# Editing a nanobody against a DUF5060 domain-containing protein

The target is a DUF5060 domain-containing protein from Eubacteriales.

Target sequence: MIQNKMFELVFQGEKPDGSETLADIKAVFTNGNSSQSVKGFYDGNGTYKVRFLPREAGVYSWKVTGAVEAEGQEKSMSSIPGT

Starting nanobody, numbered sequentially along the chain: QVKLQQSGGGLVQPGGSLRLSCAASESVISDSIMGWYRQAPGNQRELVATIDTDGGTNYADSVKGRFTISRDNAKNTVYLQMNNLEPGDTAVYYCNLFYRPSENTITIYWGQGTQVTVSS

Modelled complex:
Amino acid sequence: MIQNKMFELVFQGEKPDGSETLADIKAVFTNGNSSQSVKGFYDGNGTYKVRFLPREAGVYSWKVTGAVEAEGQEKSMSSIPGT
Amino acid sequence: QVKLQQSGGGLVQPGGSLRLSCAASESVISDSIMGWYRQAPGNQRELVATIDTDGGTNYADSVKGRFTISRDNAKNTVYLQMNNLEPGDTAVYYCNLFYRPSENTITIYWGQGTQVTVSS
């Protein structure tokens, strides 16, 4: 994850529950003092996506709920000149 | 596009053993975190086991000492060895794979699911 660059989570394949819910996916990105909620989308062929634009450097915790459930952490690196 | 193909489920008596397999269509598992999840009808999906890129493993408390996750990078396959099975282990088992194709993307793939039934 890079500060001020689009970060993307891509979910592909069979989902673990027996029901399907198109476009019913949400993510929460948390960086210390703030949380941002973003709505995911269905991109066809069993693919769900979540896009997030981190404005700060630092560690973001993320949690996806709805049609897909997952969580993790990403370090947002500062925009680095020359790389 | 990576495809996960699961196999190895079925019906087994309590105390029995099964080994689940999850084969990736591409050579990506050595750079990926892989896991096994399970879901019984009407219940939430629960994590069973994970194996990280350096071979570190983690297990749900309910399966510790009975289940073993392993990876064969040459075969692009992750395994779940399930020993001393109990009726409470009855579920659909799903493998997944967390792949990082770039610094700004994580792709999570799911297998199709495999039924495991433990019945006396």
């Amino acid at each position: 994850m890079i500060q001020n660059k689009m970060f993307e989570l891509v979910f592909q394949g069979e989902k673990p529950d027996g029901s399907e819910t198109l476009a019913d996916i949400k993510a929460v990105f948390t960086n210390g003092n703030s949380s941002q909620s973003v709505k995911g989308f269905y991109d066809g062929n069993g693919t769900y996506k979540v896009r997030f634009l981190p404005r700060e450097a630092g560690v973001y915790s993320w949690k996806v709920t709805g049609a897909v459930e997952a969580e993790g952490q990403e370090k947002s690196m500062s925009s680095i000149p020359g790389t | 596009q990576v495809k996960l193909q699961q196999s190895g489920g079925g019906l087994v008596q309590p105390g029995g053993s099964l080994r689940l397999s999850c084969a990736a269509s591409e050579s990506v598992i050595s750079d990926s975190i892989m896991g096994w999840y399970r879901q019984a009808p009407g219940n939430q999906r629960e994590l069973v086991a994970t194996i990280d890129t350096d071979g570190g493993t983690n297990y749900a408390d309910s399966v510790k000492g009975r289940f073993t996750i392993s990876r064969d990078n040459a075969k692009n396959t992750v395994y779940l060895q399930m020993n001393n099975l109990e009726p409470g282990d009855t579920a659909v088992y799903y493998c997944n794979l967390f792949y990082r194709p770039s610094e700004n993307t994580i792709t999570i793939y799911w297998g199709q699911g495999t039924q495991v039934t433990v019945s006396s």

All structures here, and all verdicts on whether an edit helps or harms binding, are computed rather than measured.

## Thr105Leu and Ile106Lys

Problem: How do these neighboring CDR3 edits fare against the starting design, our first reference?

Solution: Predicted affinity decreases. In the reference, Thr105 only grazes the target, while Ile106 packs against target Phe7 and Leu9 and forms backbone hydrogen bonds with Glu8 and Val10. The mutant has no reliable pose, leaving the cause unclear.

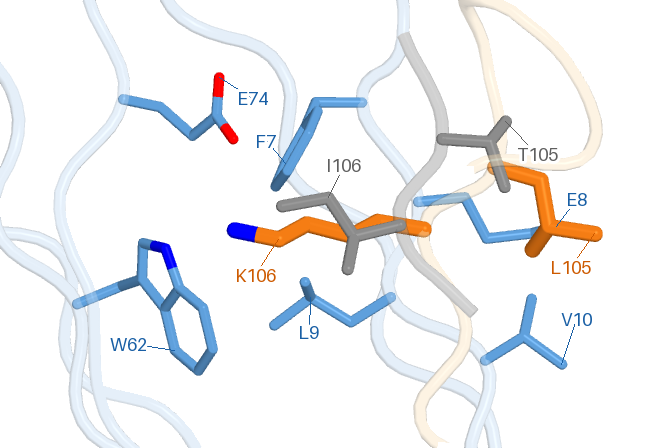
Ile106Lys and Thr105Leu overlaid on the reference pose near target Phe7, Leu9 and Glu74, with old side chains gray, new ones orange and target residues blue. Dashes in these pictures mark polar contacts in a single prediction; the description keeps to bonds found in a majority of the models.

## Glu103Leu and Tyr109His

Problem: What do these two CDR3 edits do?

Solution: The mutant comes out behind in the prediction, with uncertain placement. Glu103 pairs its backbone with target Met1, and Tyr109 rests on target Gln12. The smaller histidine may cover Gln12 less well.

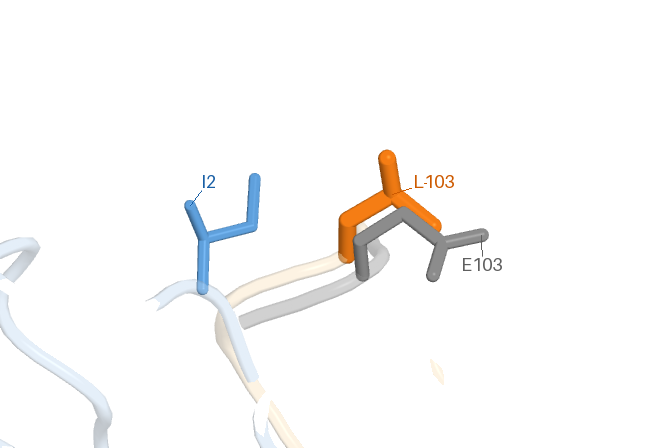
Glu103Leu beside target Ile2.

## Ile29Val, Asn104His and Ile106Ala

Problem: What if a CDR1 edit joins two in CDR3?

Solution: The trio is computed to be unfavorable, and no clear pose emerges. Ile29 has no steady contact, but Asn104 packs on target Ile2 and hydrogen-bonds to its backbone. Histidine may not reproduce that geometry, and Ala106 offers little to pack against target Phe7 and Leu9.

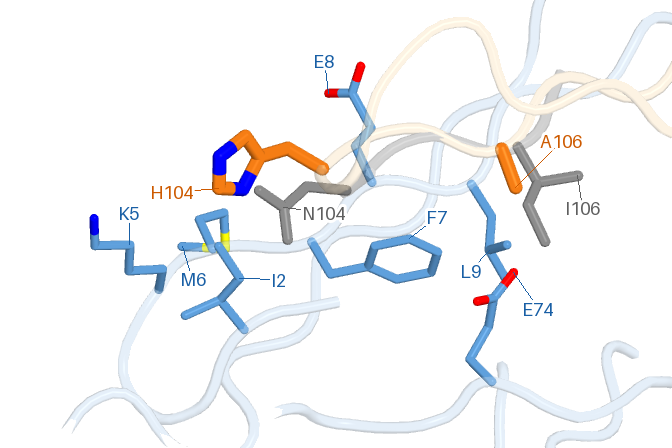
Asn104His and Ile106Ala near target Ile2, Phe7 and Leu9.

## Arg100Asn and Ile108Val

Problem: Does CDR3 tolerate two shorter side chains?

Solution: Predicted affinity decreases sharply, and the pose is unresolved. Arg100 forms a salt bridge with target Glu74, which neutral asparagine cannot do. Ile108 packs on target Phe11 and bonds to the backbone of Val10 and Gln12, so trimming it may also cost packing.

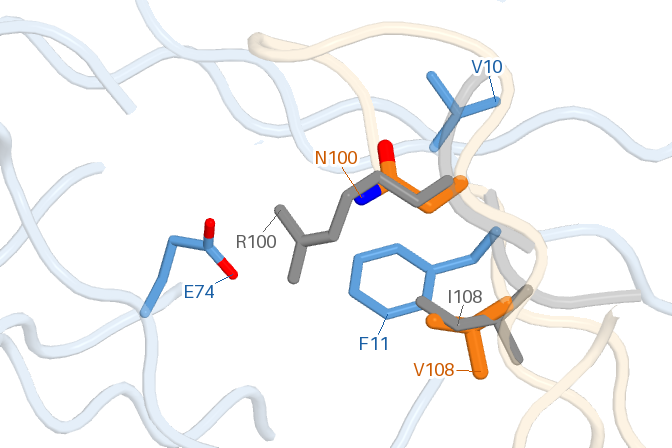
Ile108Val and Arg100Asn with target Val10, Phe11 and Glu74.

## Asn104Phe and Thr105Tyr

Problem: How do adjacent aromatic rings fare in CDR3?

Solution: They come out far behind in the prediction, without a dependable pose. Phenylalanine cannot make Asn104's side-chain hydrogen bond to target Ile2, and the rings may crowd the backbone pairing with target Glu8.

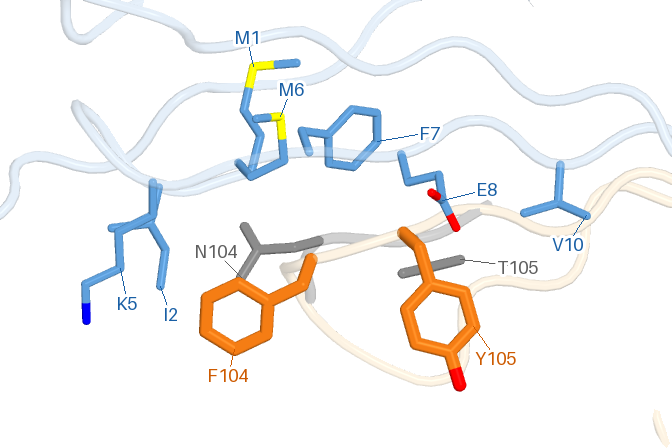
Asn104Phe and Thr105Tyr near target Ile2, Phe7 and Glu8.

## Thr105Met and Ile108Leu

Problem: What about these two hydrophobic substitutions?

Solution: The pair is computed to be strongly unfavorable, and the model cannot place it confidently. Threonine and isoleucine both branch at the beta carbon, which suits an extended strand. Replacing both might loosen the pairing with the target's backbone, though that is conjecture.

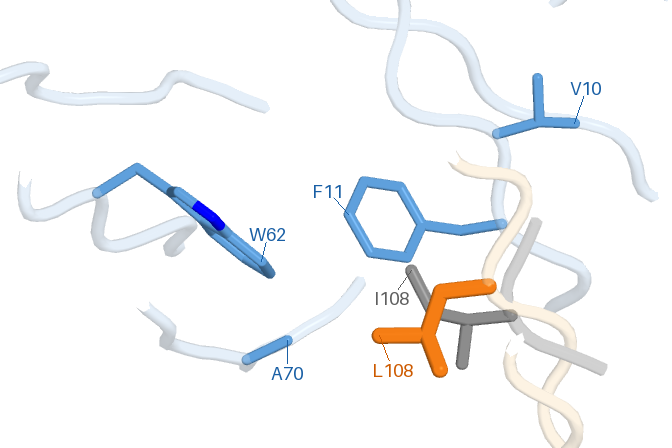
Ile108Leu near target Val10, Phe11 and Trp62.

## Ile106Phe and Tyr109Gln

Problem: What if CDR3 gains one ring and loses another?

Solution: Predicted affinity decreases steeply, with no settled pose. Phenylalanine may be too bulky for Ile106's place against target Phe7 and Leu9, while glutamine lacks the flat face that Tyr109 offers target Gln12.

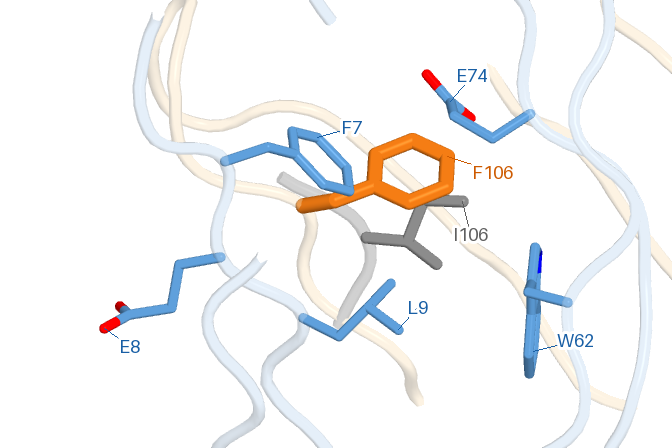
Ile106Phe near target Phe7, Leu9 and Trp62.

## Ile106Val, Ile108Met and Tyr109Asn

Problem: How does this CDR3 triple compare?

Solution: It comes out behind in the prediction, and its position is uncertain. The edits reshape side chains that pack on target Phe7, Leu9, Phe11 and Gln12. Staying hydrophobic at 106 and 108 is not enough in this combination.

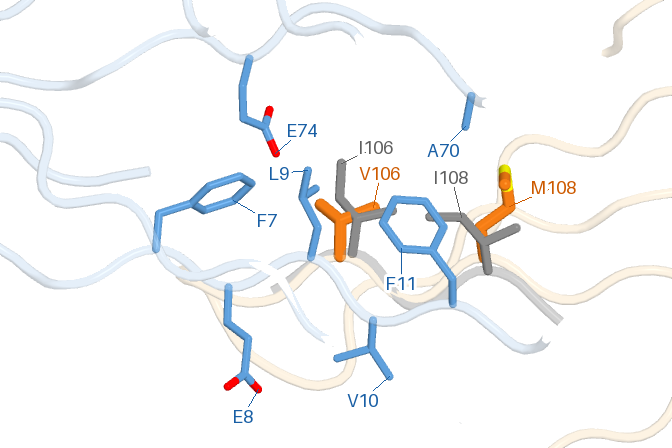
Ile106Val and Ile108Met near target Phe7, Leu9 and Phe11.

## Arg100Phe, Glu103Arg and Ile108Trp

Problem: What happens when CDR3's arginine moves and two aromatics arrive?

Solution: The result is computed to be highly unfavorable, with no credible pose. Phe100 cannot keep the salt bridge to target Glu74, Arg103 reverses a charge beside target Met1, and Trp108 may overfill the space by target Phe11.

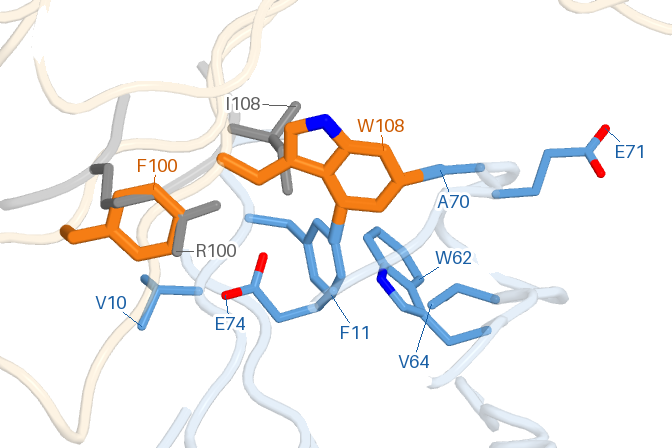
Ile108Trp and Arg100Phe near target Phe11, Trp62 and Glu74.

## Phe98Arg and Thr107Leu

Problem: What do an arginine and a leucine bring to CDR3?

Solution: Predicted affinity increases, and this mutant becomes the reference. Phe98 only brushes target Trp62, whereas Arg98 hydrogen-bonds to the backbone of target Glu71. A long, positive side chain plausibly suits this acidic stretch. Leu107 keeps Thr107's packing on target Val10 but not on Gln12, and framework Arg45 leaves target Pro16. Neither edit is tested alone.

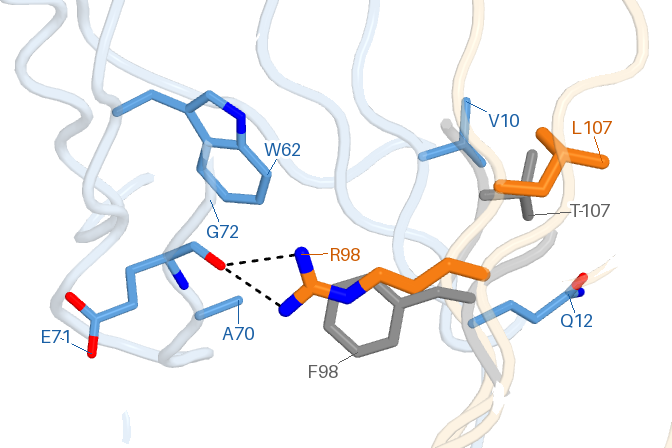
Phe98Arg and Thr107Leu with target Val10, Trp62 and Glu71.

## Glu103Val and Ile108Leu

Problem: How does the new reference take these CDR3 edits?

Solution: Predicted affinity decreases. Val103 keeps the contacts with target Met1 and Ile2, and Leu108 keeps those with Val10, Phe11 and Gln12. Framework Trp110 loses its backbone bond to target Gln12, but the contacts offer little other explanation.

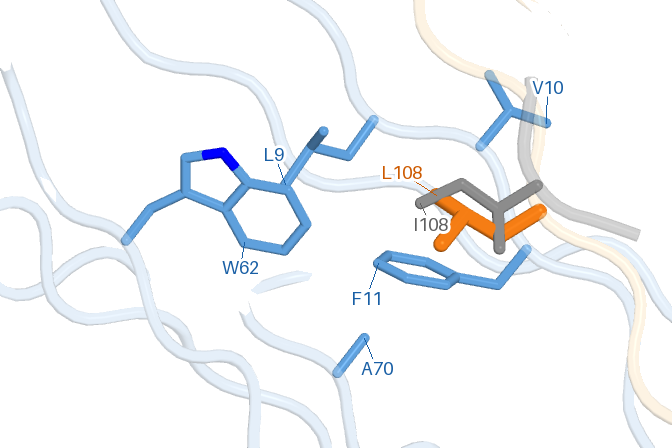
Ile108Leu near target Val10, Phe11 and Trp62.

## Ile29Val, Thr105Leu and Ile106Lys

Problem: What happens when the first mutant's edits return on this reference, alongside a CDR1 edit?

Solution: The mutant comes out ahead in the prediction and becomes the reference. Lys106 keeps isoleucine's backbone bonds and its packing on target Phe7 and Leu9, and turns simple contact with target Glu74 into a salt bridge. Lysine's hydrocarbon stem and charged tip seem to suit this mixed surface. Leu105 now packs on target Glu8, while Val29 makes no steady contact.

Elsewhere, Ile108 gains packing on target Trp62 and Trp110 bonds to the backbone of target Glu69, as both lose their backbone bonds to Gln12. The same CDR3 pair came out behind earlier, so its predicted benefit apparently depends on Arg98, Leu107 or Val29.

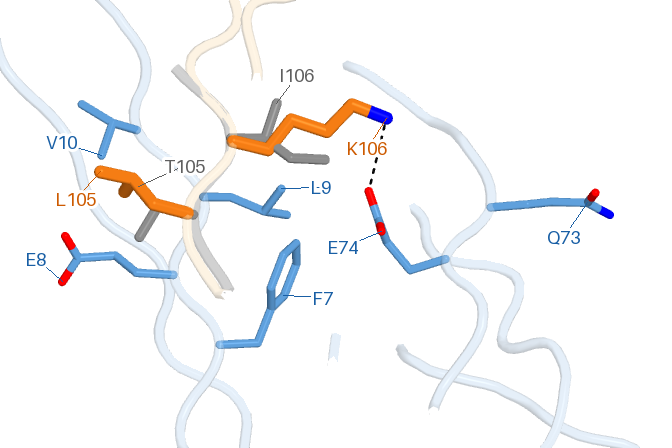
Ile106Lys and Thr105Leu with target Phe7, Glu8, Leu9 and Glu74.

## Leu107Phe and Ile108Glu

Problem: Can late CDR3 accept a ring and an acid?

Solution: The pair is computed to be very unfavorable and yields no trustworthy pose. Leu107 packs on target Val10, and Ile108 on target Phe11 and Trp62. Burying a carboxylate against those aromatic rings would probably be costly.

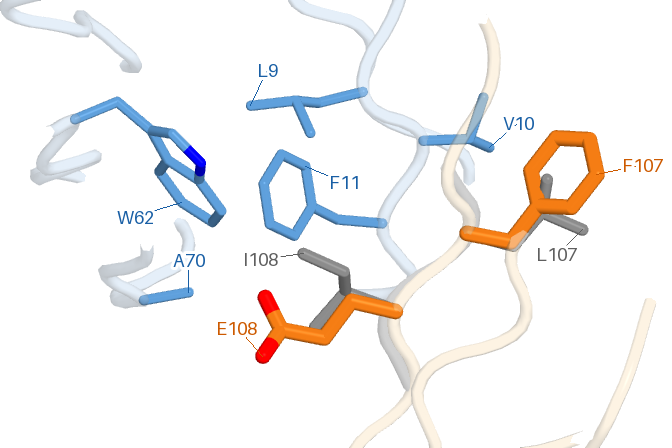
Ile108Glu and Leu107Phe overlaid on the reference pose near target Val10, Phe11 and Trp62.

## Asn104His and Lys106Ala

Problem: How do histidine and alanine fare at these positions now?

Solution: Predicted affinity decreases greatly, and the pose is indeterminate. Asn104 now contributes only backbone pairing with target Glu8. The likelier cost is Ala106, which can supply neither lysine's salt bridge to target Glu74 nor much packing on Phe7 and Leu9.

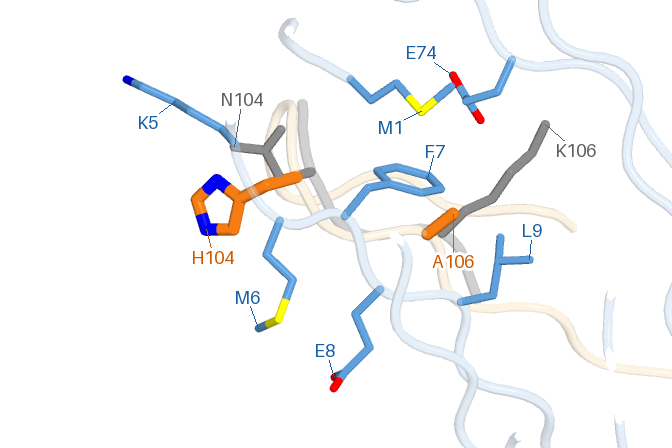
Lys106Ala and Asn104His near target Phe7, Glu8 and Glu74.

## Thr57Ile and Arg100Lys

Problem: What does a CDR2 edit do alongside an exchange of basic residues in CDR3?

Solution: The combination is computed to be favorable and becomes the reference. Lys100 preserves the salt bridge to target Glu74, position 57 has no steady contact before or after, and Leu107's packing on target Val10 fades. These contacts do not explain the gain.

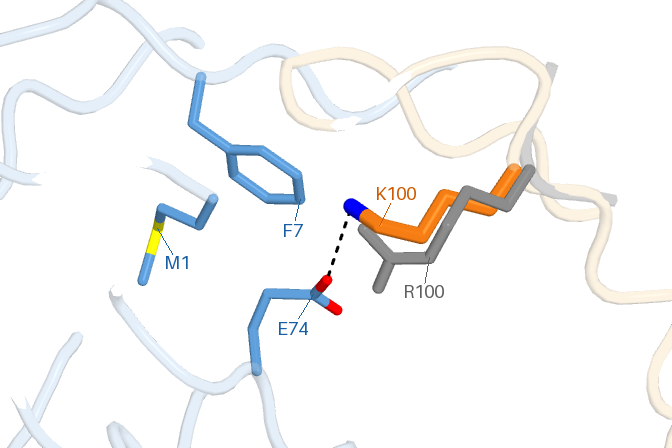
Arg100Lys with target Met1, Phe7 and Glu74.

## Lys100Ser and Lys106Ile

Problem: What if both these CDR3 lysines become neutral?

Solution: The mutant comes out far behind in the prediction. Ser100 has no steady contact, and Ile106 keeps the packing and backbone bonds, but neither can form a salt bridge with target Glu74. Glu103 also loses a hydrogen bond to target Met1. Renewed contacts of Asn104 with target Ile2 and Leu107 with target Val10 do not compensate, suggesting that positive charge near Glu74 matters more.

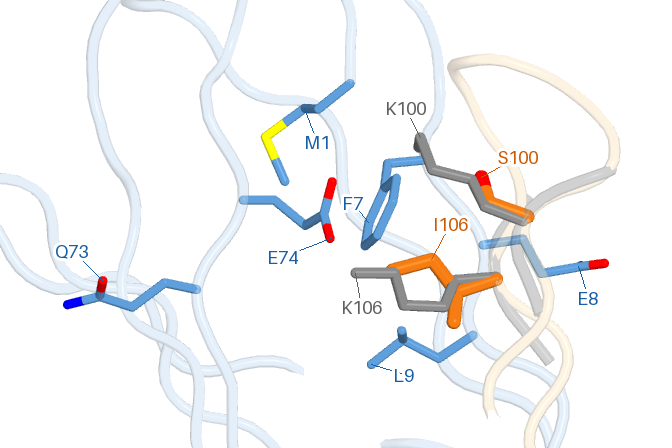
Lys106Ile and Lys100Ser near target Phe7, Leu9 and Glu74.

## Glu103Gln and Leu105Asp

Problem: What if a negative charge moves along CDR3?

Solution: Predicted affinity decreases markedly, with no firm placement. Glu103 hydrogen-bonds to the backbone of target Met1 and packs on Ile2, and glutamine may be a weaker partner there. Leu105 lies against target Glu8, which would likely repel aspartate.

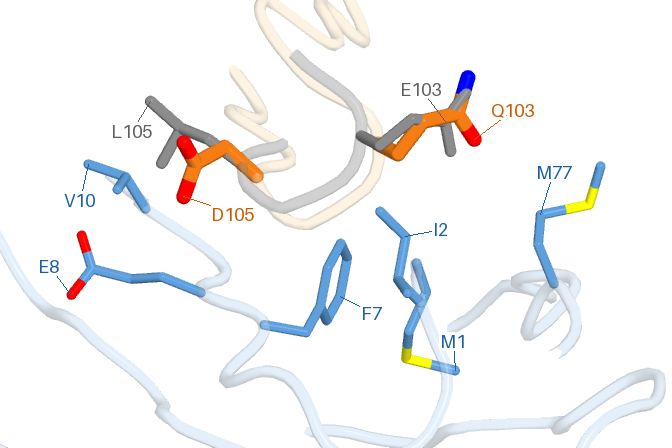
Glu103Gln and Leu105Asp overlaid on the reference pose near target Met1, Ile2 and Glu8.

## Glu103Ile, Asn104Ile and Tyr109Gln

Problem: How do two isoleucines and a glutamine fare in CDR3?

Solution: They are computed to be strongly unfavorable, and the pose is in doubt. Ile103 cannot make glutamate's side-chain bond to target Met1, Ile104 may disturb the backbone pairing with target Glu8, and Gln109 removes the ring that rests on target Gln12.

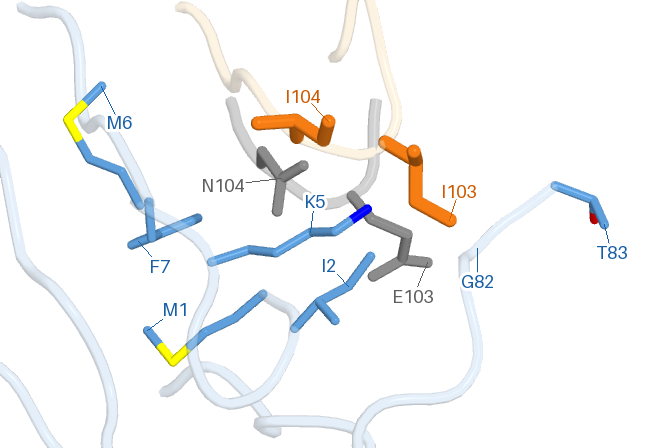
Asn104Ile and Glu103Ile near target Met1, Ile2 and Phe7.

## Arg98Glu, Lys106His and Leu107Glu

Problem: What does a more acidic CDR3 do?

Solution: It comes out far behind in the prediction, without a convincing pose. Glu98 cannot donate arginine's hydrogen bond to the backbone of target Glu71, and mostly neutral histidine is a poor salt-bridge partner for target Glu74. Glu107 replaces a leucine that only skims target Val10, adding negative charge near an already acidic surface.

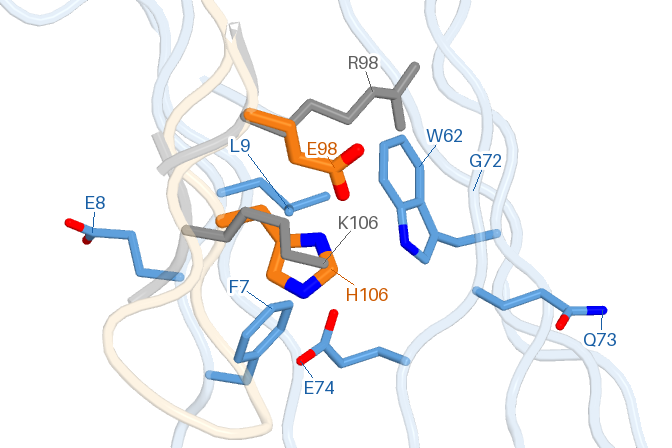
Lys106His and Arg98Glu overlaid on the reference pose near target Phe7, Trp62 and Glu74.

## What this target wants from a binder

The best design carries Ile29Val, Thr57Ile, Phe98Arg, Arg100Lys, Thr105Leu, Ile106Lys and Thr107Leu. It comes out far ahead of the start in the prediction, with moderate confidence in its modelled interface.

Final sequence: QVKLQQSGGGLVQPGGSLRLSCAASESVVSDSIMGWYRQAPGNQRELVATIDTDGGINYADSVKGRFTISRDNAKNTVYLQMNNLEPGDTAVYYCNLRYKPSENLKLIYWGQGTQVTVSS

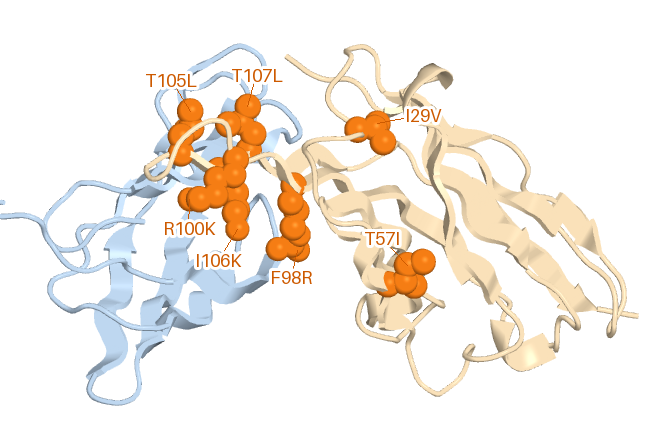
The final complex, with the target pale blue, the binder pale orange and side chains that differ from the start as orange spheres.

The predictions favor a CDR3 that pairs its backbone with target Met1, Glu8 and Val10 through binder positions 103, 104, 106 and 108. They also favor positive side chains facing the target's acidic strand: Arg98 at the backbone of Glu71, and Lys100 and Lys106 at Glu74. Position 106 appears to need enough hydrocarbon to cover target Phe7 and Leu9 as well.

The preferred design keeps Ile108 against target Phe11 and Trp62, Leu105 against Glu8 and Tyr109 against Gln12, with polar Glu103 and Asn104 near the target's N-terminus.

The predictions disfavor mutants that remove the positive charges, put acids at 98, 105, 107 or 108, or add aromatic rings from 104 to 108. Every mutant combines several edits, so these preferences are inferences, and an edit's effect can depend on the sequence around it.